User: My target is the bacterial peptide methionine sulfoxide reductase MsrB: MTRAFLFAAALLAALPAAAQTTAKRSDADLRRALTPLQYEVTQHAATETPFRNAFWDNHRAGIYVDIVSGEPLFSSLDKFDSGTGWPSFTRPLEPTNIKQNVDRELGMVRTEVRSTHANSHLGHLFDDGPAPTGLRYCINSASLRFVPVDSLQALGYGKYAAAFKAKR

My starting binder is a nanobody: EVQLVESGGGLVQAGGSLRLFCAASGFTISDDAIAWLRQAPGKRREWVALILPDGSTIYADSVKDRFTISRDNAKNTVSLQMNSLKPEDTAIYFCARIFEGQGFLWGQGTQVTVSS

Structure prediction before any mutation:
Amino acid sequence: MTRAFLFAAALLAALPAAAQTTAKRSDADLRRALTPLQYEVTQHAATETPFRNAFWDNHRAGIYVDIVSGEPLFSSLDKFDSGTGWPSFTRPLEPTNIKQNVDRELGMVRTEVRSTHANSHLGHLFDDGPAPTGLRYCINSASLRFVPVDSLQALGYGKYAAAFKAKR
Amino acid sequence: EVQLVESGGGLVQAGGSLRLFCAASGFTISDDAIAWLRQAPGKRREWVALILPDGSTIYADSVKDRFTISRDNAKNTVSLQMNSLKPEDTAIYFCARIFEGQGFLWGQGTQVTVSS
Repeated sequence: MTRAFLFAAALLAALPAAAQTTAKRSDADLRRALTPLQYEVTQHAATETPFRNAFWDNHRAGIYVDIVSGEPLFSSLDKFDSGTGWPSFTRPLEPTNIKQNVDRELGMVRTEVRSTHANSHLGHLFDDGPAPTGLRYCINSASLRFVPVDSLQALGYGKYAAAFKAKR
Repeated sequence: EVQLVESGGGLVQAGGSLRLFCAASGFTISDDAIAWLRQAPGKRREWVALILPDGSTIYADSVKDRFTISRDNAKNTVSLQMNSLKPEDTAIYFCARIFEGQGFLWGQGTQVTVSS
């Protein structure tokens, strides 16, 4: 009597983390995955405190991805010091991952920016930015995860690594 | 019209003190966050201090314990008391209004020069 132990390695490949989802996540999942601040900013359009957030003064090379979906949004190559106390960018890394809502309230034109796949509130768009675009994407750090250049390949963002080699 | 006007800049000896003022018109200064920023020649603009609508204050490490931000609601002003001034505090100082929707407005600035 020989019972062969077949380890059916159900290589259910490690769940590809929430970093690659295009599906809408449940509110319960978001509350578990996000800090209270990240949840309020991304889901309820709260604005974090200026000069007291993770990335307003981050000068490290890398990219910024949506905290919910991991979709790439901005690059450090487009980041500038706006003086506003929030991380600021002249253009998106992936324009198709950014969507805009234009509102006119109290005599002001406001342009909200959101991520396309996660529909996270990111921040606002202004036309007072520097050359070459003249644009300022003013973004809440709580909507972002930073991927340093040395981690791009390992975290599935290897397609962006070449731009940093050209920028020595 | 909504404006911020800085005043109180000037020349001061190292170790001295100076008080800057930021006067608001066209809005109630206690409704918004007010920041002080500075820019020295050849350097990027640097945040100095913040006062929130609830009156709480936050300081950059480089000025903590030397500078004090405060608000006078009756005069619709914010001030920056700068003590123990150093040559590296030499800069143009700006106040900035930070309001709903990440709105941002700053004034023309006032020069502070600290001689050794």

Where does it sit?

Expert: On a loop-rich surface including target Phe51, Gly83, Thr84 and Trp86, beside strands carrying target His124 and Cys138. All structures and outcomes here are computed, not measured. Numbering is sequential along each chain, and residues are the binder's unless marked as the target's.

User: Leu52 in CDR2 touches target Thr49. Does p.Leu52Phe undermine the starting interface?

Expert: Yes, predicted binding weakens. The ring adds target Arg52, but Ile58 loses that residue and Arg44 loses its salt bridge to target Asp81, perhaps outweighing the gain.

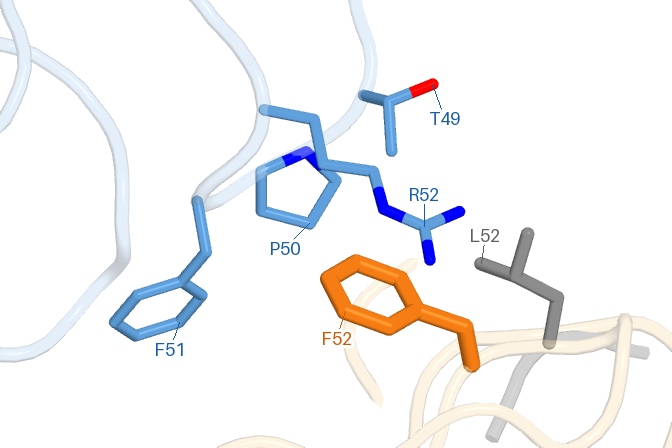
p.Leu52Phe near target Thr49 and Arg52, with the old side chain gray, the new one orange and target residues blue. These views use one predicted model apiece and draw its polar contacts as dashes; the discussion ignores those that don't recur across predictions.

User: Gln102 in CDR3 lies against target Thr47, Trp86 and Cys138 and hydrogen-bonds to target His124. How does p.Gln102Ile stack up against the current lead?

Expert: Far behind in the predictions, with no reliable placement. Isoleucine's side chain cannot form the amide's hydrogen bonds, which probably anchor the loop.

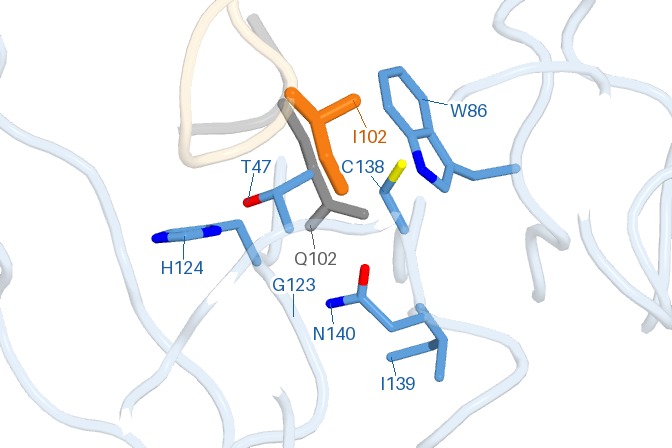
p.Gln102Ile near target Trp86, His124 and Cys138.

User: Gly101 in CDR3 makes a backbone hydrogen bond to target His124. Would p.Gly101Arg compromise the binder's hold?

Expert: Yes, a looser hold is predicted. The bond survives, but the new positive charge sits near target Arg110, suggesting repulsion.

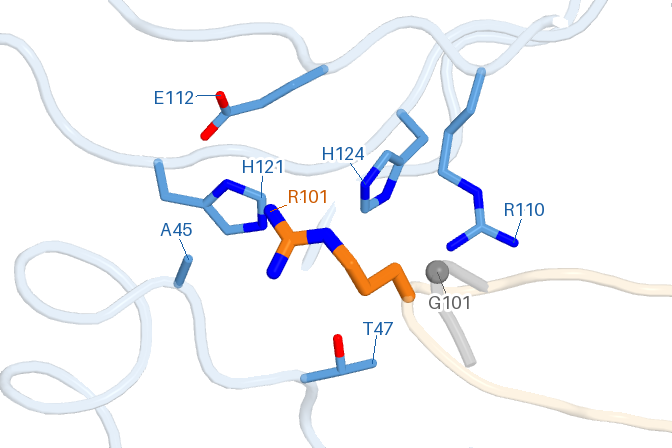
p.Gly101Arg near target Arg110 and His124.

User: Would p.Gln102Arg, replacing the amide bonded to target His124, change binding?

Expert: Yes, it is predicted to be far weaker, and the pose is uncertain. Arginine can donate hydrogen bonds, but its length and charge may not suit this spot.

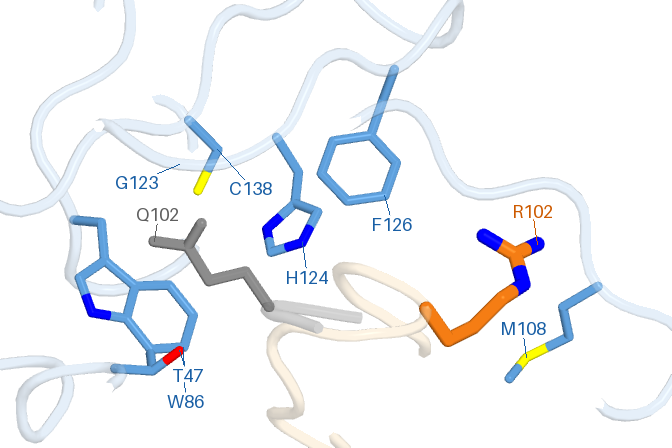
p.Gln102Arg laid onto the earlier pose, near target Trp86 and His124.

User: Does p.Leu52Tyr, at the contact with target Thr49, undermine the current lead?

Expert: Yes, according to the prediction. Tyrosine reaches target Arg52 and hydrogen-bonds to the backbone of target Pro50. As with phenylalanine, though, the Arg44 salt bridge and Ile58's contact with target Arg52 disappear, so a ring may be costly in this setting.

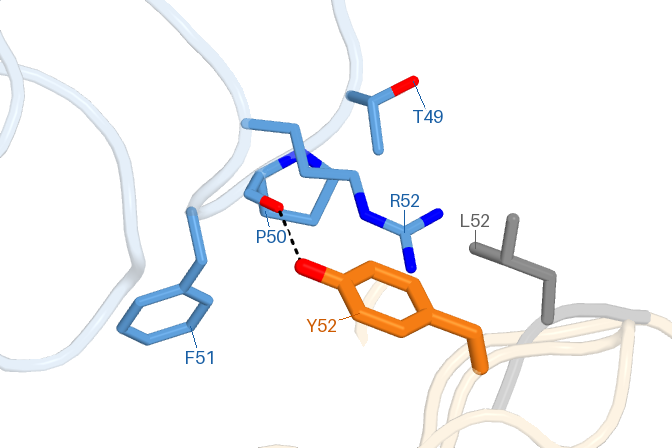
p.Leu52Tyr near target Thr49, Pro50 and Arg52.

User: Ile98 in CDR3 rests on target Pro50 and Trp86. How does p.Ile98Trp compare?

Expert: It is predicted to trail badly, with no dependable pose. The indole is probably too bulky for the space isoleucine fills.

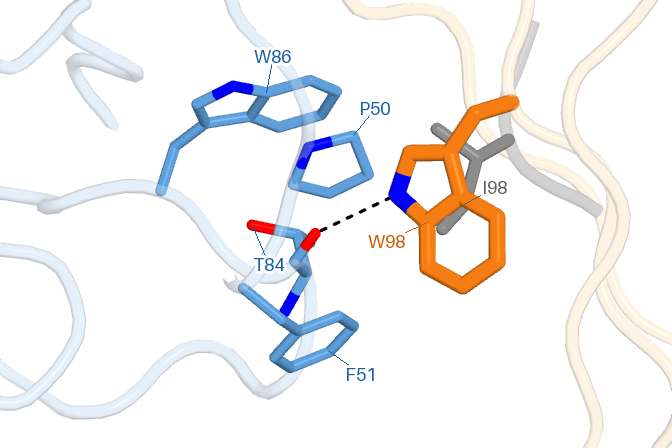
p.Ile98Trp near target Pro50 and Trp86.

User: Gly101 bonds to target His124, while Phe104 in CDR3 covers target Gly83 and Thr84. Would p.Gly101Thr/p.Phe104Ser compromise the hold?

Expert: Yes, severely in the prediction, which cannot place this candidate confidently. Losing the ring or restricting the flexible glycine backbone could each be responsible.

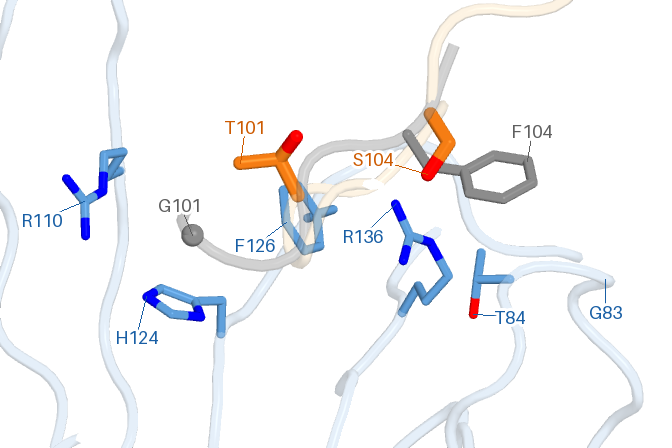
p.Gly101Thr/p.Phe104Ser laid onto the earlier pose, near target Gly83, Thr84 and His124.

User: Would p.Ile98Glu/p.Phe104Ile bind differently, given that the old residues touch target Pro50, Trp86, Gly83 and Thr84?

Expert: Yes, far weaker binding is expected, and no trustworthy pose emerges. A charge against nonpolar rings is plausibly costly, though the smaller side chain at 104 may contribute.

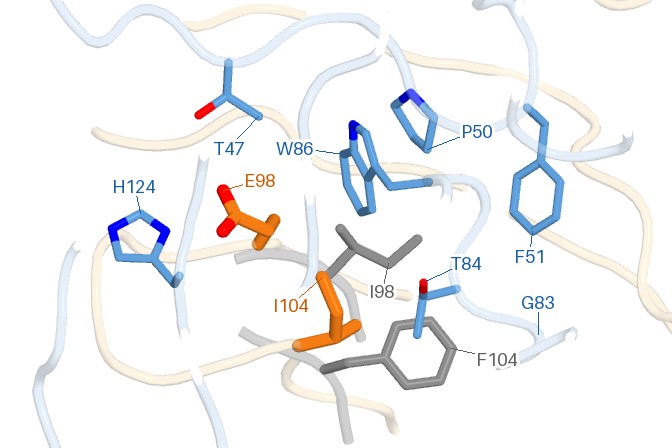
p.Ile98Glu/p.Phe104Ile near target Pro50, Thr84 and Trp86.

User: Leu50 in CDR2 only grazes target Thr49 and Pro50. Does p.Leu50Thr undermine the interface?

Expert: No, it is predicted to build on it, and this candidate becomes the current lead. The pose shifts: Thr50 meets target Phe51, Trp47 reaches target Gly83, and Asp54 forms a salt bridge with target Arg52, while Arg44's bridge is among the contacts lost. The smaller side chain may let the binder settle more favorably.

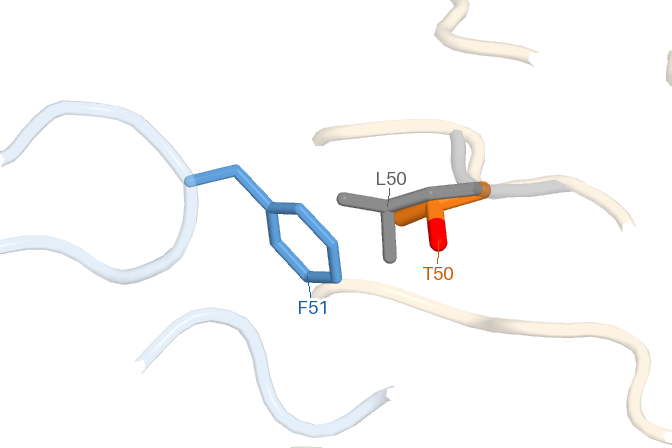
p.Leu50Thr near target Phe51, with the old binder laid onto the new pose.

User: Thr50 now touches target Phe51, and Gln102 bonds to target His124 and Cys138. How does p.Thr50Trp/p.Gln102Ile stack up?

Expert: Far behind, as modelled, and without a settled pose. Isoleucine at 102 is already damaging alone, so tryptophan's share is unknown.

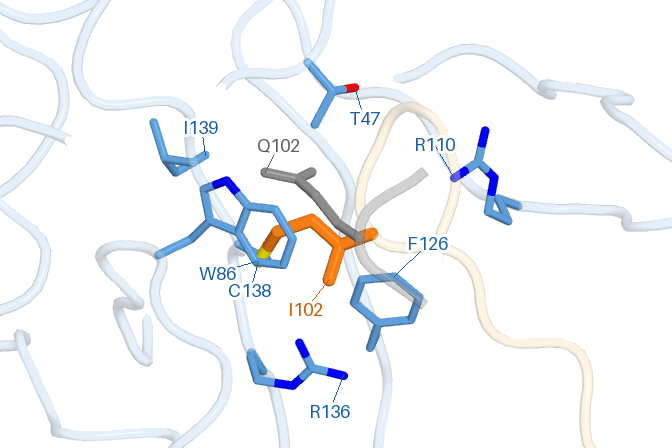
The p.Gln102Ile substitution of this pair, near target Trp86 and Cys138.

User: Ile98 now contacts target Pro50, Phe51, Thr84 and Trp86, and Gly101's backbone bonds to target Arg110. Would p.Ile98Pro/p.Gly101Asp compromise the hold?

Expert: Yes, a large loss is predicted. Asp101 lies against target Arg110, but Pro98 retains only target Thr84. Lost nonpolar packing is a likely cause, although this pair does not isolate it.

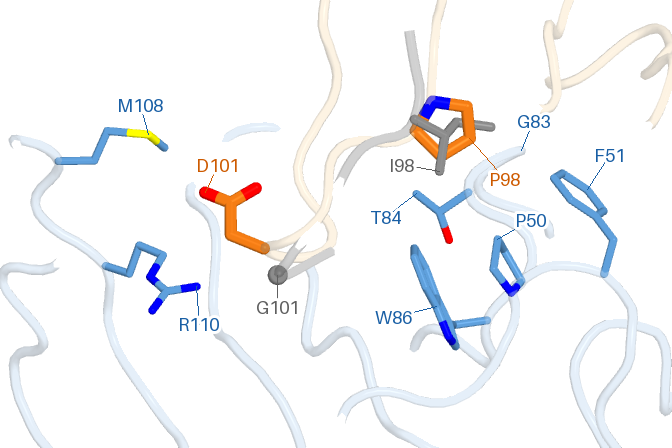
p.Ile98Pro/p.Gly101Asp near target Thr84, Trp86 and Arg110.

User: Leu52 now touches target Phe51 and Arg52, with Gly101 still bonded to target Arg110. Would p.Leu52Phe/p.Gly101Asp bind differently?

Expert: Yes, more strongly by prediction, so both substitutions join Thr50 in the current lead. Phe52 rests on target Phe51, Asp101's backbone bonds to target His124, and Gln102's backbone bonds to target Arg136. Asp54's salt bridge and Gln102's bond to target Cys138 are lost. The shifted pose may now accommodate a ring, and aspartate may complement nearby target Arg110, but neither substitution can take sole credit.

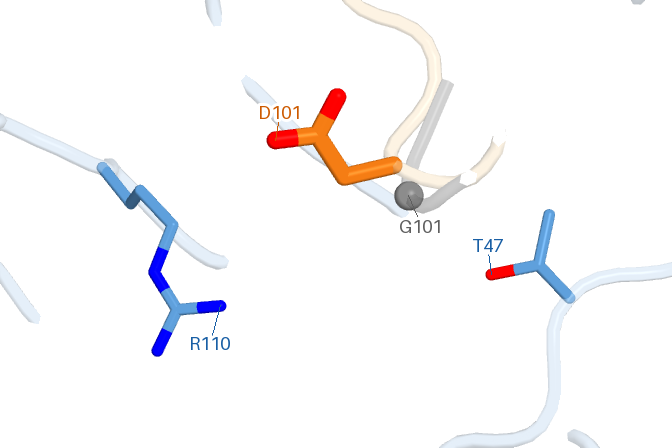
The p.Gly101Asp substitution of this pair, near target Thr47 and Arg110.

User: Thr50 still meets target Phe51. Does restoring leucine with p.Thr50Leu undermine the current lead?

Expert: Yes, predicted binding drops sharply. Leucine also touches target Phe51, but Phe52 and Ile98 both lose that ring, and Ser56 loses its hydrogen bond to target Arg52. This suggests threonine leaves room for its neighbors to pack.

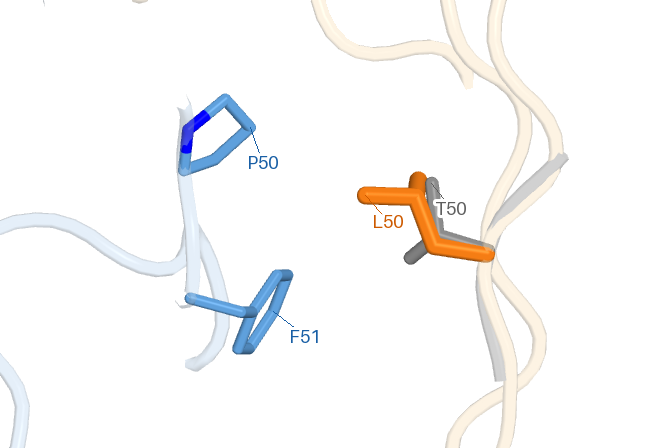
p.Thr50Leu near target Pro50 and Phe51, with the old binder laid onto the new pose.

User: Phe104 spans target Gly83 and Thr84. How does p.Phe104Ile compare on its own?

Expert: It falls behind in predicted binding. Isoleucine keeps only target Thr84, probably because a branched chain covers this loop less fully than a flat ring.

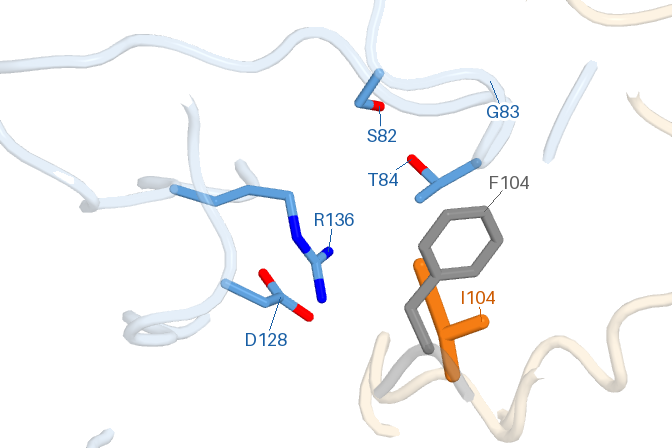
p.Phe104Ile near target Gly83 and Thr84.

User: Gly103 in CDR3 just brushes target Phe126 and Arg136, next to Phe104 on target Gly83 and Thr84. Would p.Gly103Gln/p.Phe104Leu compromise the hold?

Expert: Yes, the computed hold is far weaker. Gln103 reaches target Met108 and Phe126, while Leu104 touches target Thr84 and Arg136 but leaves target Gly83. The added contacts apparently cannot offset losing the ring, glycine's flexibility, or both.

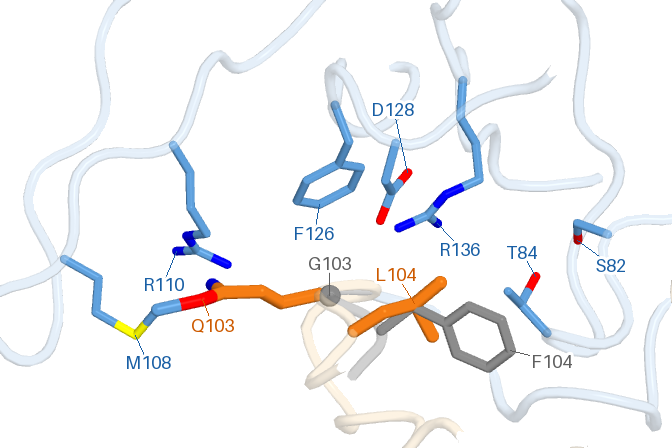
p.Gly103Gln/p.Phe104Leu near target Thr84, Met108, Phe126 and Arg136.

User: Ala35 in CDR1 hardly reaches target Gly83. Would p.Ala35Gln change binding?

Expert: Yes, it is predicted to be much weaker. Glutamine hydrogen-bonds to the backbone of target Gly83, but Phe104 loses that residue and Ile98 loses target Phe51 and Thr84. The longer side chain seems to crowd out useful packing.

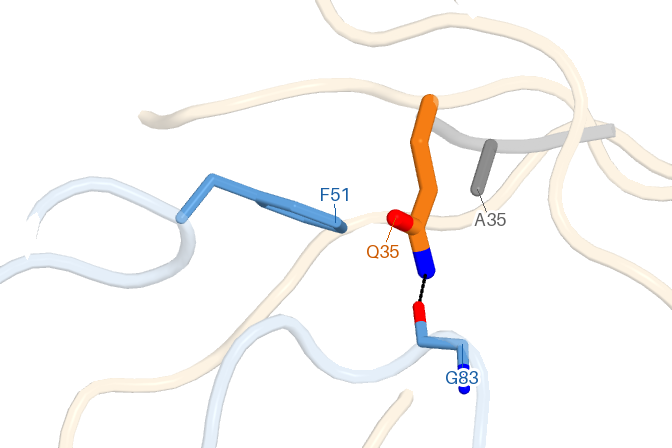
p.Ala35Gln near target Phe51 and Gly83.

User: Which candidate is best overall?

Expert: The one carrying p.Leu50Thr/p.Leu52Phe/p.Gly101Asp, predicted to bind far better than the start, with moderate confidence in its interface: EVQLVESGGGLVQAGGSLRLFCAASGFTISDDAIAWLRQAPGKRREWVATIFPDGSTIYADSVKDRFTISRDNAKNTVSLQMNSLKPEDTAIYFCARIFEDQGFLWGQGTQVTVSS

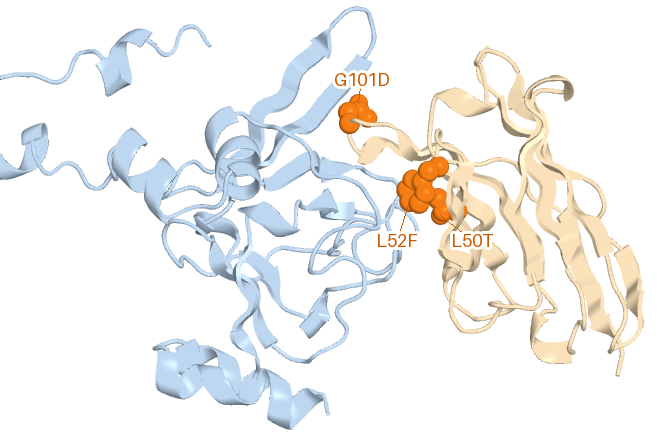
The final complex, with the target pale blue, the binder pale orange and the side chains changed from the start as orange spheres.

User: What does this target want from a binder?

Expert: The predictions favor a CDR3 with glutamine at 102 hydrogen-bonding to target His124, a medium nonpolar isoleucine at 98 against target Phe51, Thr84 and Trp86, and a flat phenylalanine at 104 over target Gly83 and Thr84. Around target Phe51, they favor a small threonine at 50 among the larger Trp47, Phe52 and Ile58. Phenylalanine at 52 is supported only together with Thr50 and Asp101.

They disfavor positive charge at 101 near target Arg110, replacing the amide at 102, shrinking the ring at 104, and extra bulk at 35, 50 or 98. A new hydrogen bond is unlikely to help if it displaces the packing around it.